Mutational analysis of a minibinder designed against a Clostridium protein-glutamate methylesterase

The target is a protein-glutamate methylesterase from Clostridium, and the sequence used may represent one domain of it.

Target sequence: MKRISAIVIGASTGGPKAIEKILMSLPNNLDVPIFIVQHMPKGITKGFANRLNDKCKLNVVEAEDGMKIQNNYVYVAPGGQHMEIISKERISLNMKPHVRGVRPSVDNLFISASKTYKNELLGIVLTGMGKDGTNGVLDIKSRGGTVLVESEETSIIYGMPKSAYEIGKIDEVIPLQDIAKGIVSYVKGEH

The site combines helical residues (Pro16, Lys17, Glu20, Ile44, Gly47, Phe48 and Arg51) with loops that include Ser12 to Gly14, His39 to Pro41, His98 to Val102, Met129 and Gly130.

Starting binder sequence: ESELERIFKRYAKKIKSKLSKDGEDNTEAFHKFLDKKFDELIDEIKEAGLDLDSEEFWDLWEEFF

Folding the sequences together gives this model.
């Protein structure tokens, strides 16, 4: 049975609503950290995280450099910075160049977390335009991690999940309304 | 229709128009355009004295972006 020790989520257009739906349906005792990159501008990601925190059973915060990683916390990458998980203890933020026009980049989160959590990482790619996350998914799968993608039917923009799906190694395609149940199933080992 | 909603609709229309032109082949250029329009949107809301963190603001963001 594969143990899940962390979750990473990537989204773009349509992502804020998708993320809200998922997080509102998660229990307060998931016992893992969640790291999120939503393509979103500098200056509003704290408000986004605070809104999610008010609606959800988990603790949702905008990440800060050096912030302690805790179970049952959700860390939203601040707009304008890359978020990387290079240790299991603390968040790492940086100002490296935009990756194909975005900062934060889903690929930077997924690849760094994959190197840290190895086969205990659960990656999720949601609605969005472009291909950000696809290289990350490839890295996650190369290390034995698990990857779920949002279905075409529920994606506002079926770009990022389509690109990830086309790698041919995705564990499950799930409509948005069922993703939280999927997360719980994989984390609790009941998949 | 609120002033905030009018601002959002104007920027959403500009972004939608650019998306139609650039498509998948111009993703990097589109994201650079998007960053610029989001900065302009945020600046316009501030200059109008409107709240960047109201329930209406987030309802509109979720509707359009």
């Amino acid at each position: 049975m594969k143990r899940i020790s962390a979750i990473v989520i990537g989204a773009s257009t349509g992502g804020p609503k998708a993320i809200e739906k998922i997080l509102m349906s998660l229990p307060n005792n998931l016992d893992v950290p969640i790291f999120i990159v939503q393509h979103m501008p500098k200056g509003i990601t704290k408000g986004f995280a605070n809104r999610l925190n008010d609606k959800c059973k988990l603790n949702v915060v905008e990440a800060e450099d050096g912030m302690k990683i805790q179970n049952n916390y959700v860390y939203v990458a601040p707009g304008g910075q890359h978020m990387e998980i290079i240790s299991k203890e603390r968040i790492s933020l940086n100002m490296k160049p935009h990756v194909r026009g975005v900062r934060p980049s889903v690929d930077n989160l997924f690849i760094s977390a994959s190197k840290t959590y190895k086969n205990e990482l659960l990656g999720i790619v949601l609605t969005g335009m472009g291909k950000d996350g696809t290289n990350g998914v490839l890295d996650i799968k190369s290390r034995g991690g698990t990857v779920l993608v949002e279905s075409e039917e529920t994606s506002i923009i079926y770009g990022m999940p389509k690109s990830a799906y086309e790698i041919g190694k995705i564990d499950e395609v799930i409509p948005l309304q069922d993703i939280a149940k999927g997360i719980v199933s994989y984390v609790k080992g009941e998949h | 229709e609120s002033e905030l909603e009018r601002i959002f609709k104007r920027y959403a229309k500009k972004i939608k128009s650019k998306l139609s032109k650039d498509g998948e082949d111009n993703t990097e250029a589109f994201h650079k355009f998007l960053d610029k329009k989001f900065d302009e949107l945020i600046d316009e809301i501030k200059e109008a004295g409107l709240d960047l963190d109201s329930e209406e603001f987030w309802d509109l963001w979720e509707e359009f972006f």

This 65-residue minibinder has three helices and meets the target mainly through the second and third. All structures and binding effects described here are model predictions, and experiments might show something different. Each variant is built on and compared with the working design, the best so far. Mutations always refer to the binder.

E28D+F30K+F65Y scores below the starting design. Binder Asp28 and Lys30 still lie against target Arg100 and Met129, respectively, although lysine is probably a poorer partner than phenylalanine for a nonpolar methionine. At the binder's C terminus, Tyr65 hydrogen-bonds to target Ser12 and the His39 backbone but gives up the backbone hydrogen bond to Gly14. The three effects cannot be separated, and none of the mutations is kept.

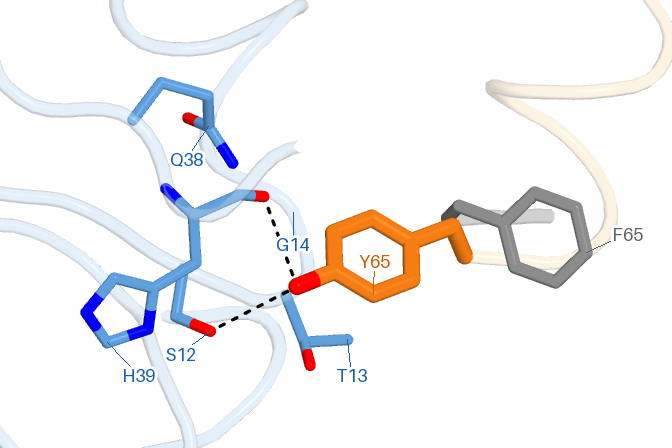
F65Y beside target Ser12, Thr13, Gly14 and His39, with the old side chain in gray, the new one in orange and target residues in blue. Throughout, dashed lines are the polar contacts of just the one model drawn; a bond that most other predictions lack is treated as absent in the text.

With E24Q, computed binding goes up. Glu24, in the binder loop before helix 2, only grazes target Met129, whereas Gln24 rests against Met129 and Gly130 and hydrogen-bonds to the Gly130 backbone. A neutral amide can donate a hydrogen bond and is easier to bury than a carboxylate, which may explain the gain. This variant becomes the working design.

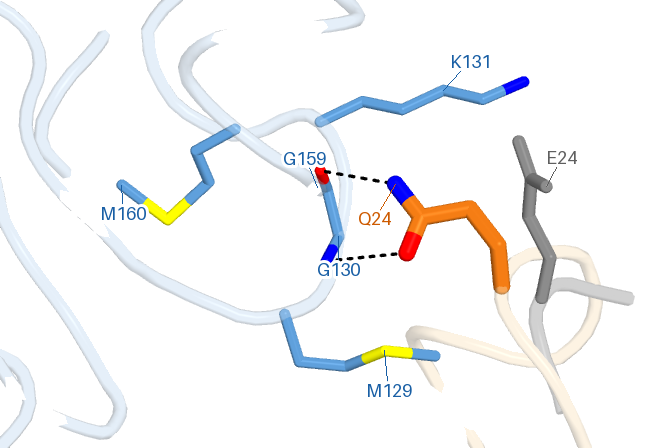
E24Q with target Met129, Gly130 and Gly159.

E28Q+F57Y+F65G is predicted to diminish binding greatly and is discarded. Binder Gln28 stays on target Arg100 and Gly65 keeps the backbone bond to Gly14, but Tyr57 largely withdraws from target Ile44. Binder Ile42 and Trp61 also lose target Pro41, and Trp58 loses Met40. Loosening of this hydrophobic cluster plausibly outweighs a new salt bridge between binder Glu63 and target Lys17.

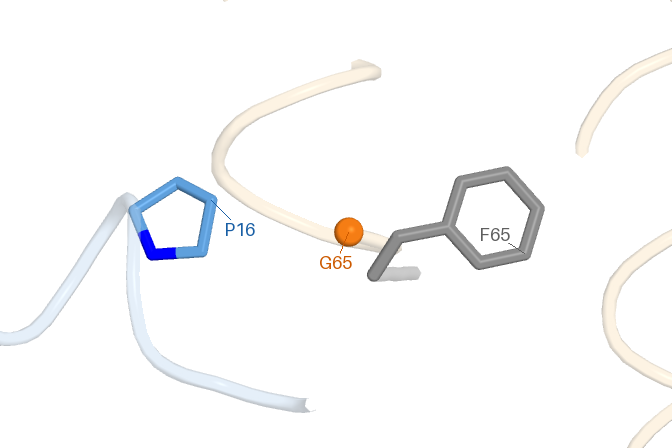
F65G near target Pro16.

T27S+E55D+F65A leaves computed binding essentially unchanged, so the working design stands. Binder Ser27 retains target Met129 but not Gly130, Asp55 preserves the salt bridge to Arg51, and Ala65 still bonds to the Gly14 backbone. Elsewhere, binder Leu19 and Gln24 gain target Ile157 and Gly159, respectively, while Trp58 loses Met40. In this combination, at least, the ring at position 65 is dispensable.

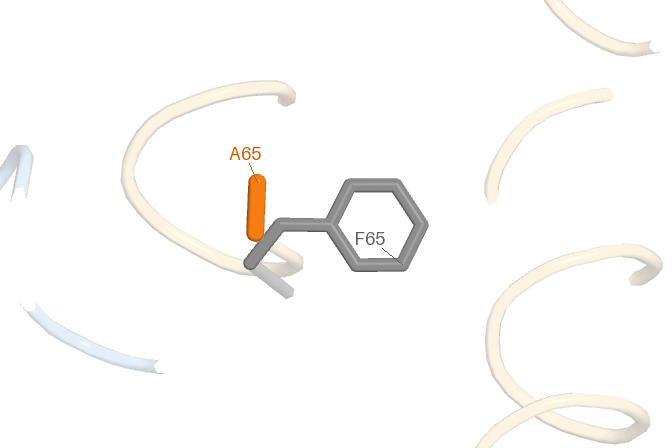
F65A, with no target residue close enough to be drawn.

Computed binding goes down with K32Y, which is not retained. Lys32 in binder helix 2 has no stable target contact, and the tyrosine reaches target His98 and Gly101. Across the interface, however, binder Trp61 loses target Pro16 and Glu62 loses its salt bridge to Arg51. The added bulk may shift the binder at the expense of helix 3.

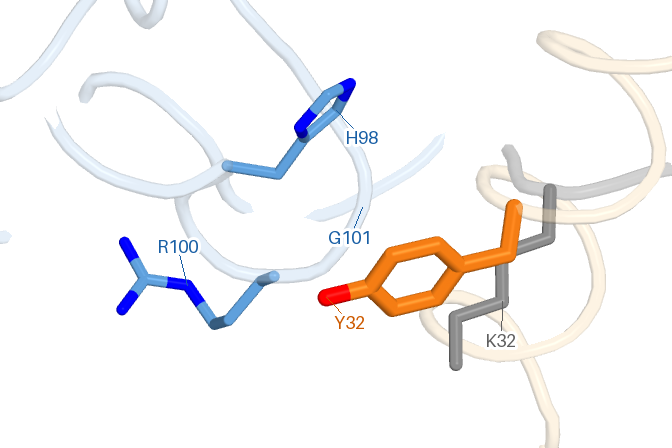
K32Y with target His98, Arg100 and Gly101.

E55K scores below the working design and is dropped. Glu55 in binder helix 3 forms a salt bridge with target Arg51, which the lysine scarcely contacts. Replacing an attraction with a like charge is the likely cost, consistent with the tolerance of aspartate here.

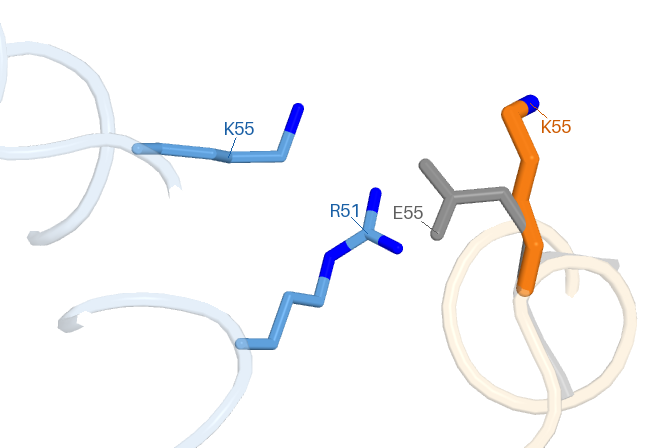
E55K with target Arg51 and Lys55.

D35R makes no appreciable difference to predicted binding and is not adopted. Asp35 in binder helix 2 only brushes target His98 and Gly101, while arginine lies against His98 and hydrogen-bonds to it and to the Gly101 backbone. The cost of desolvating and ordering a long side chain may cancel these bonds.

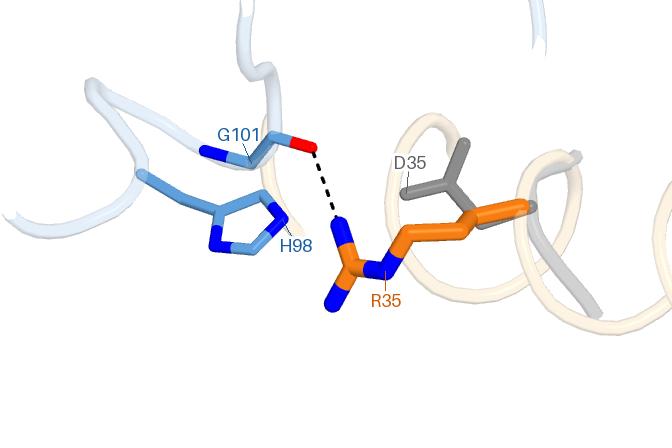
D35R with target His98 and Gly101.

For F65L, computed binding goes down sharply, and Phe65 stays. The leucine touches target Thr13, but the backbone hydrogen bond to Gly14 disappears. That loss may contribute, although the contacts do not fully account for so large a drop.

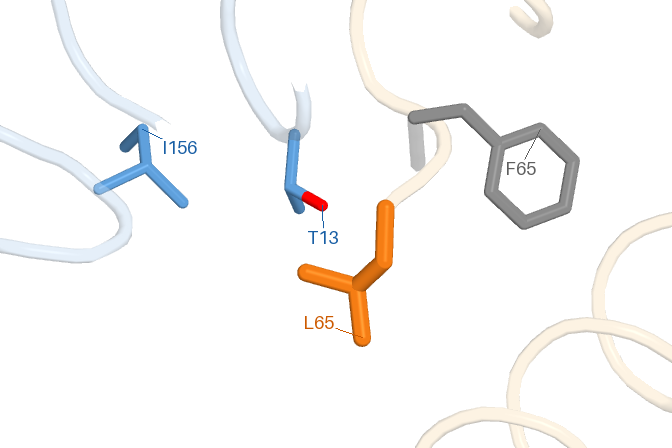
F65L with target Thr13 and Ile156.

F65Y, now on its own, is predicted to diminish binding and is also set aside. This time the bond to target Gly14 survives, and the only contact lost is between binder Glu62 and target Lys17. The cause is unclear, but keeping the backbone bond is evidently not enough.

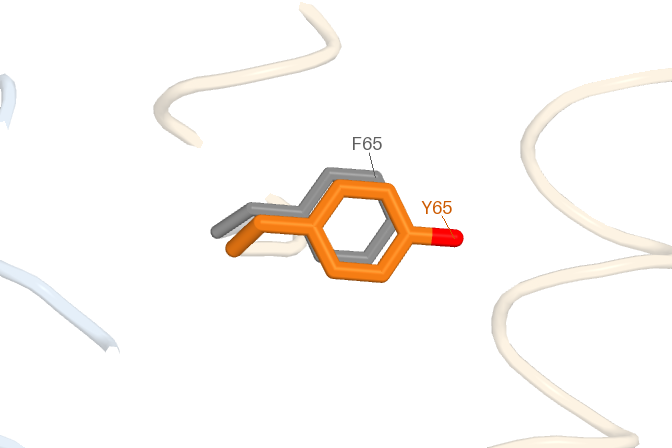
F65Y, with no target residue within drawing range.

E28Q+F30Y+W58F scores above the working design and replaces it. Binder Gln28 and Tyr30 keep their respective target partners, Arg100 and Met129. In helix 3, Phe58 covers target Ile44, Gly47, Phe48 and Arg51 as tryptophan did, but no longer reaches Met40, and binder Trp61 loses Ile44. The smaller ring may sit more comfortably against the target helix, yet the contacts offer no clear explanation and no single mutation can be credited.

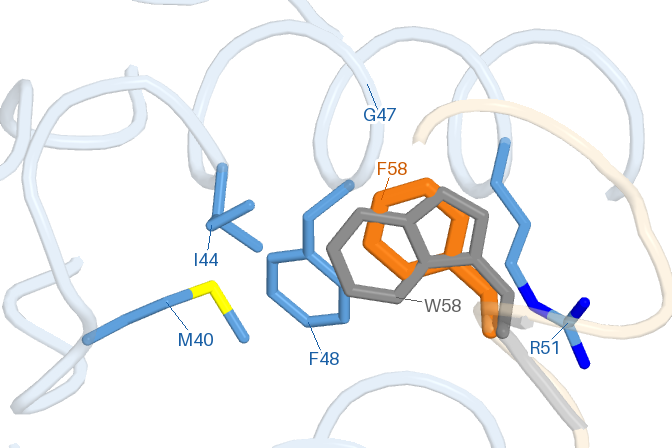
W58F with target Met40, Ile44, Gly47, Phe48 and Arg51.

Q24E+E62P+F65W scores far below the new working design and is rejected. Binder Glu24 keeps target Met129 but loses Gly130 and Gly159. Pro62 stays near target Pro16 and Lys17 without the salt bridge to Arg51, and proline probably distorts helix 3. Trp65 retains the Gly14 bond. Despite some new contacts elsewhere, binder Ile42 leaves target Pro41 and Ile44, suggesting a broader disturbance.

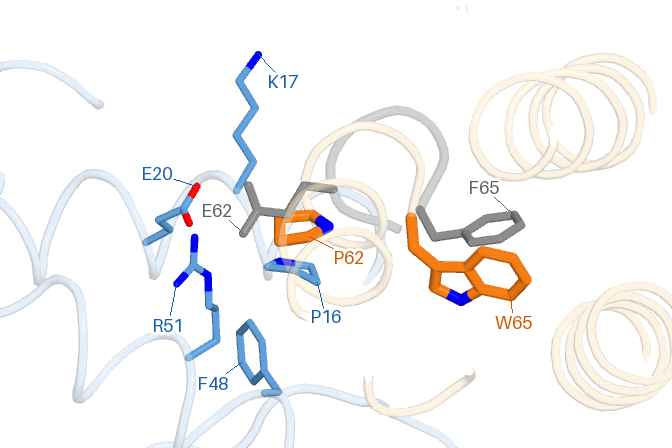
E62P and F65W with target Pro16, Lys17, Glu20, Phe48 and Arg51.

L19R+D53F+D59E brings a large fall in computed binding and is not carried forward. Arg19 in binder helix 1 contacts target Met129 and Ile157, while binder Gln24 loses Met129 and Gly130, hydrogen bond included, perhaps because the arginine crowds it out. Phe53, in a binder loop, barely reaches the target. Binder Glu59, although still acidic, fails to reproduce the salt bridge from Asp59 to target Arg51.

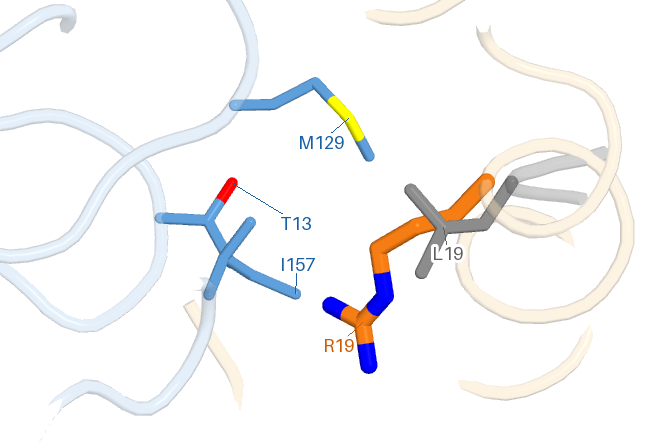
L19R with target Thr13, Met129 and Ile157.

Q24W+Q28E+E62L is predicted to boost binding and becomes the working design. Binder Trp24 gives up target Gly130 and its hydrogen bond but spans Met129, Ile157 and Gly159, and the restored Glu28 remains on Arg100. Binder Leu62 sacrifices the salt bridge to target Arg51, removes a negative charge close to Glu20, and nestles against Pro16, Lys17, Glu20 and Phe48. Broader nonpolar contact and reduced repulsion are reasonable explanations, though their shares are unknown.

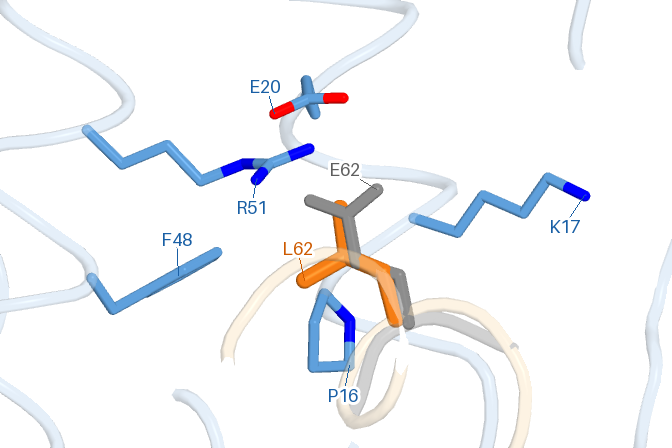
E62L with target Pro16, Lys17, Glu20, Phe48 and Arg51.

With E28R+I42V+F58W, computed binding goes down, and the variant is discarded. Binder Arg28 places a like charge against target Arg100, and the shorter Val42 keeps Ile44 but loses Pro41. Trp58 regains target Met40, while neighboring binder Phe57 loses Ile44. Either repulsion or thinner hydrophobic packing could be responsible.

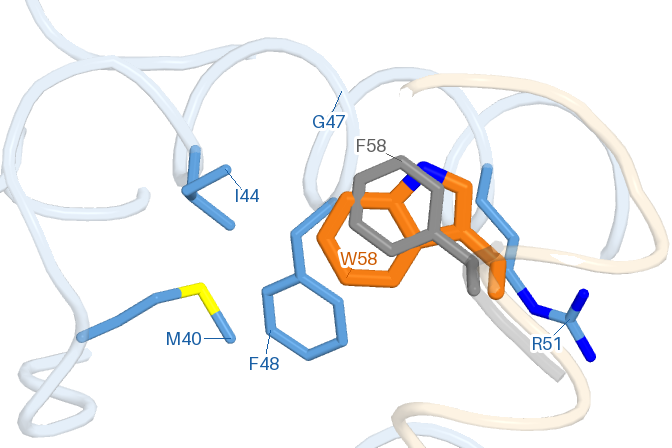
F58W with target Met40, Ile44, Gly47, Phe48 and Arg51.

D35R in this background scores about level with the working design and is again left out. The arginine improves on the aspartate's glancing contact, lying against target His98 and bonding to the Gly101 backbone, but as before the added contact brings no clear predicted benefit.

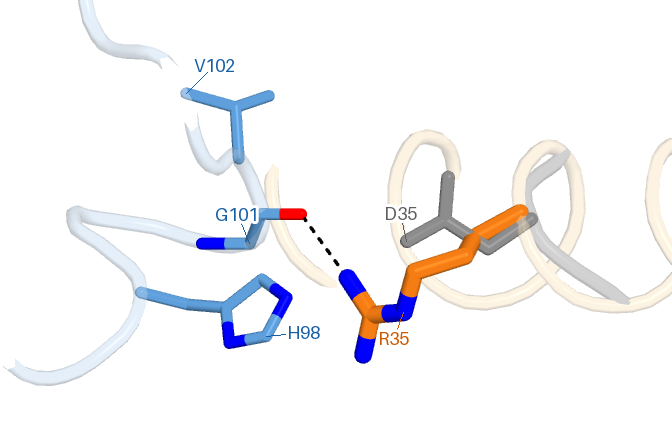
D35R with target His98, Gly101 and Val102.

The best design overall carries E24W+F30Y+W58F+E62L relative to the start. Its computed binding is far above that of the starting design, and its interface is predicted with confidence.

Final binder sequence: ESELERIFKRYAKKIKSKLSKDGWDNTEAYHKFLDKKFDELIDEIKEAGLDLDSEEFFDLWLEFF

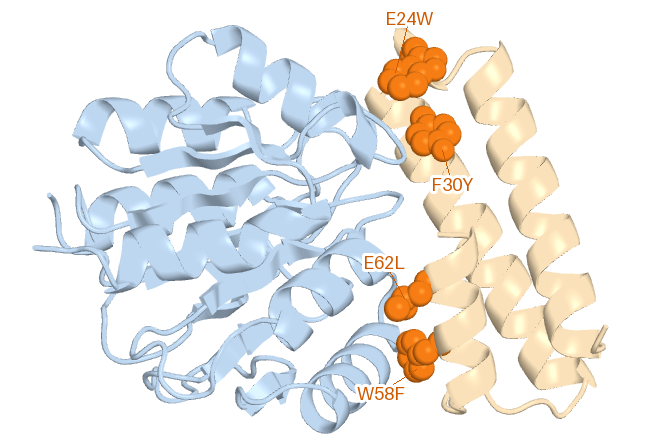
The final complex, with the target in pale blue, the binder in pale orange and side chains that differ from the start as orange spheres.

For this target, the predictions favor a largely hydrophobic interface. Binder Phe38, Ile42, Phe57, Phe58 and Trp61 supply bulky nonpolar side chains to the surface around target Pro41, Ile44 and Phe48, and Leu62 extends this cover toward Pro16 and Glu20. A second patch, around target Met129, takes binder Leu19, an aromatic residue at 30 and an uncharged residue at 24, with tryptophan in the best design. Binder Glu28 and His31 meet the target loop from Arg100 to Val102. Acidic residues are favored near target Arg51, where binder Asp59 forms the salt bridge in the final model, and Phe65 holds the backbone bond to Gly14.

The predictions argue against lysine at binder position 55, tyrosine at 32, and leucine or tyrosine at 65. Less certainly, because these mutations come only in combinations, they disfavor arginine at 19 or 28, lysine at 30, proline at 62 and changes that thin the packing on target Pro41 and Ile44. Extra hydrogen bonds from binder position 35 offer no evident predicted gain.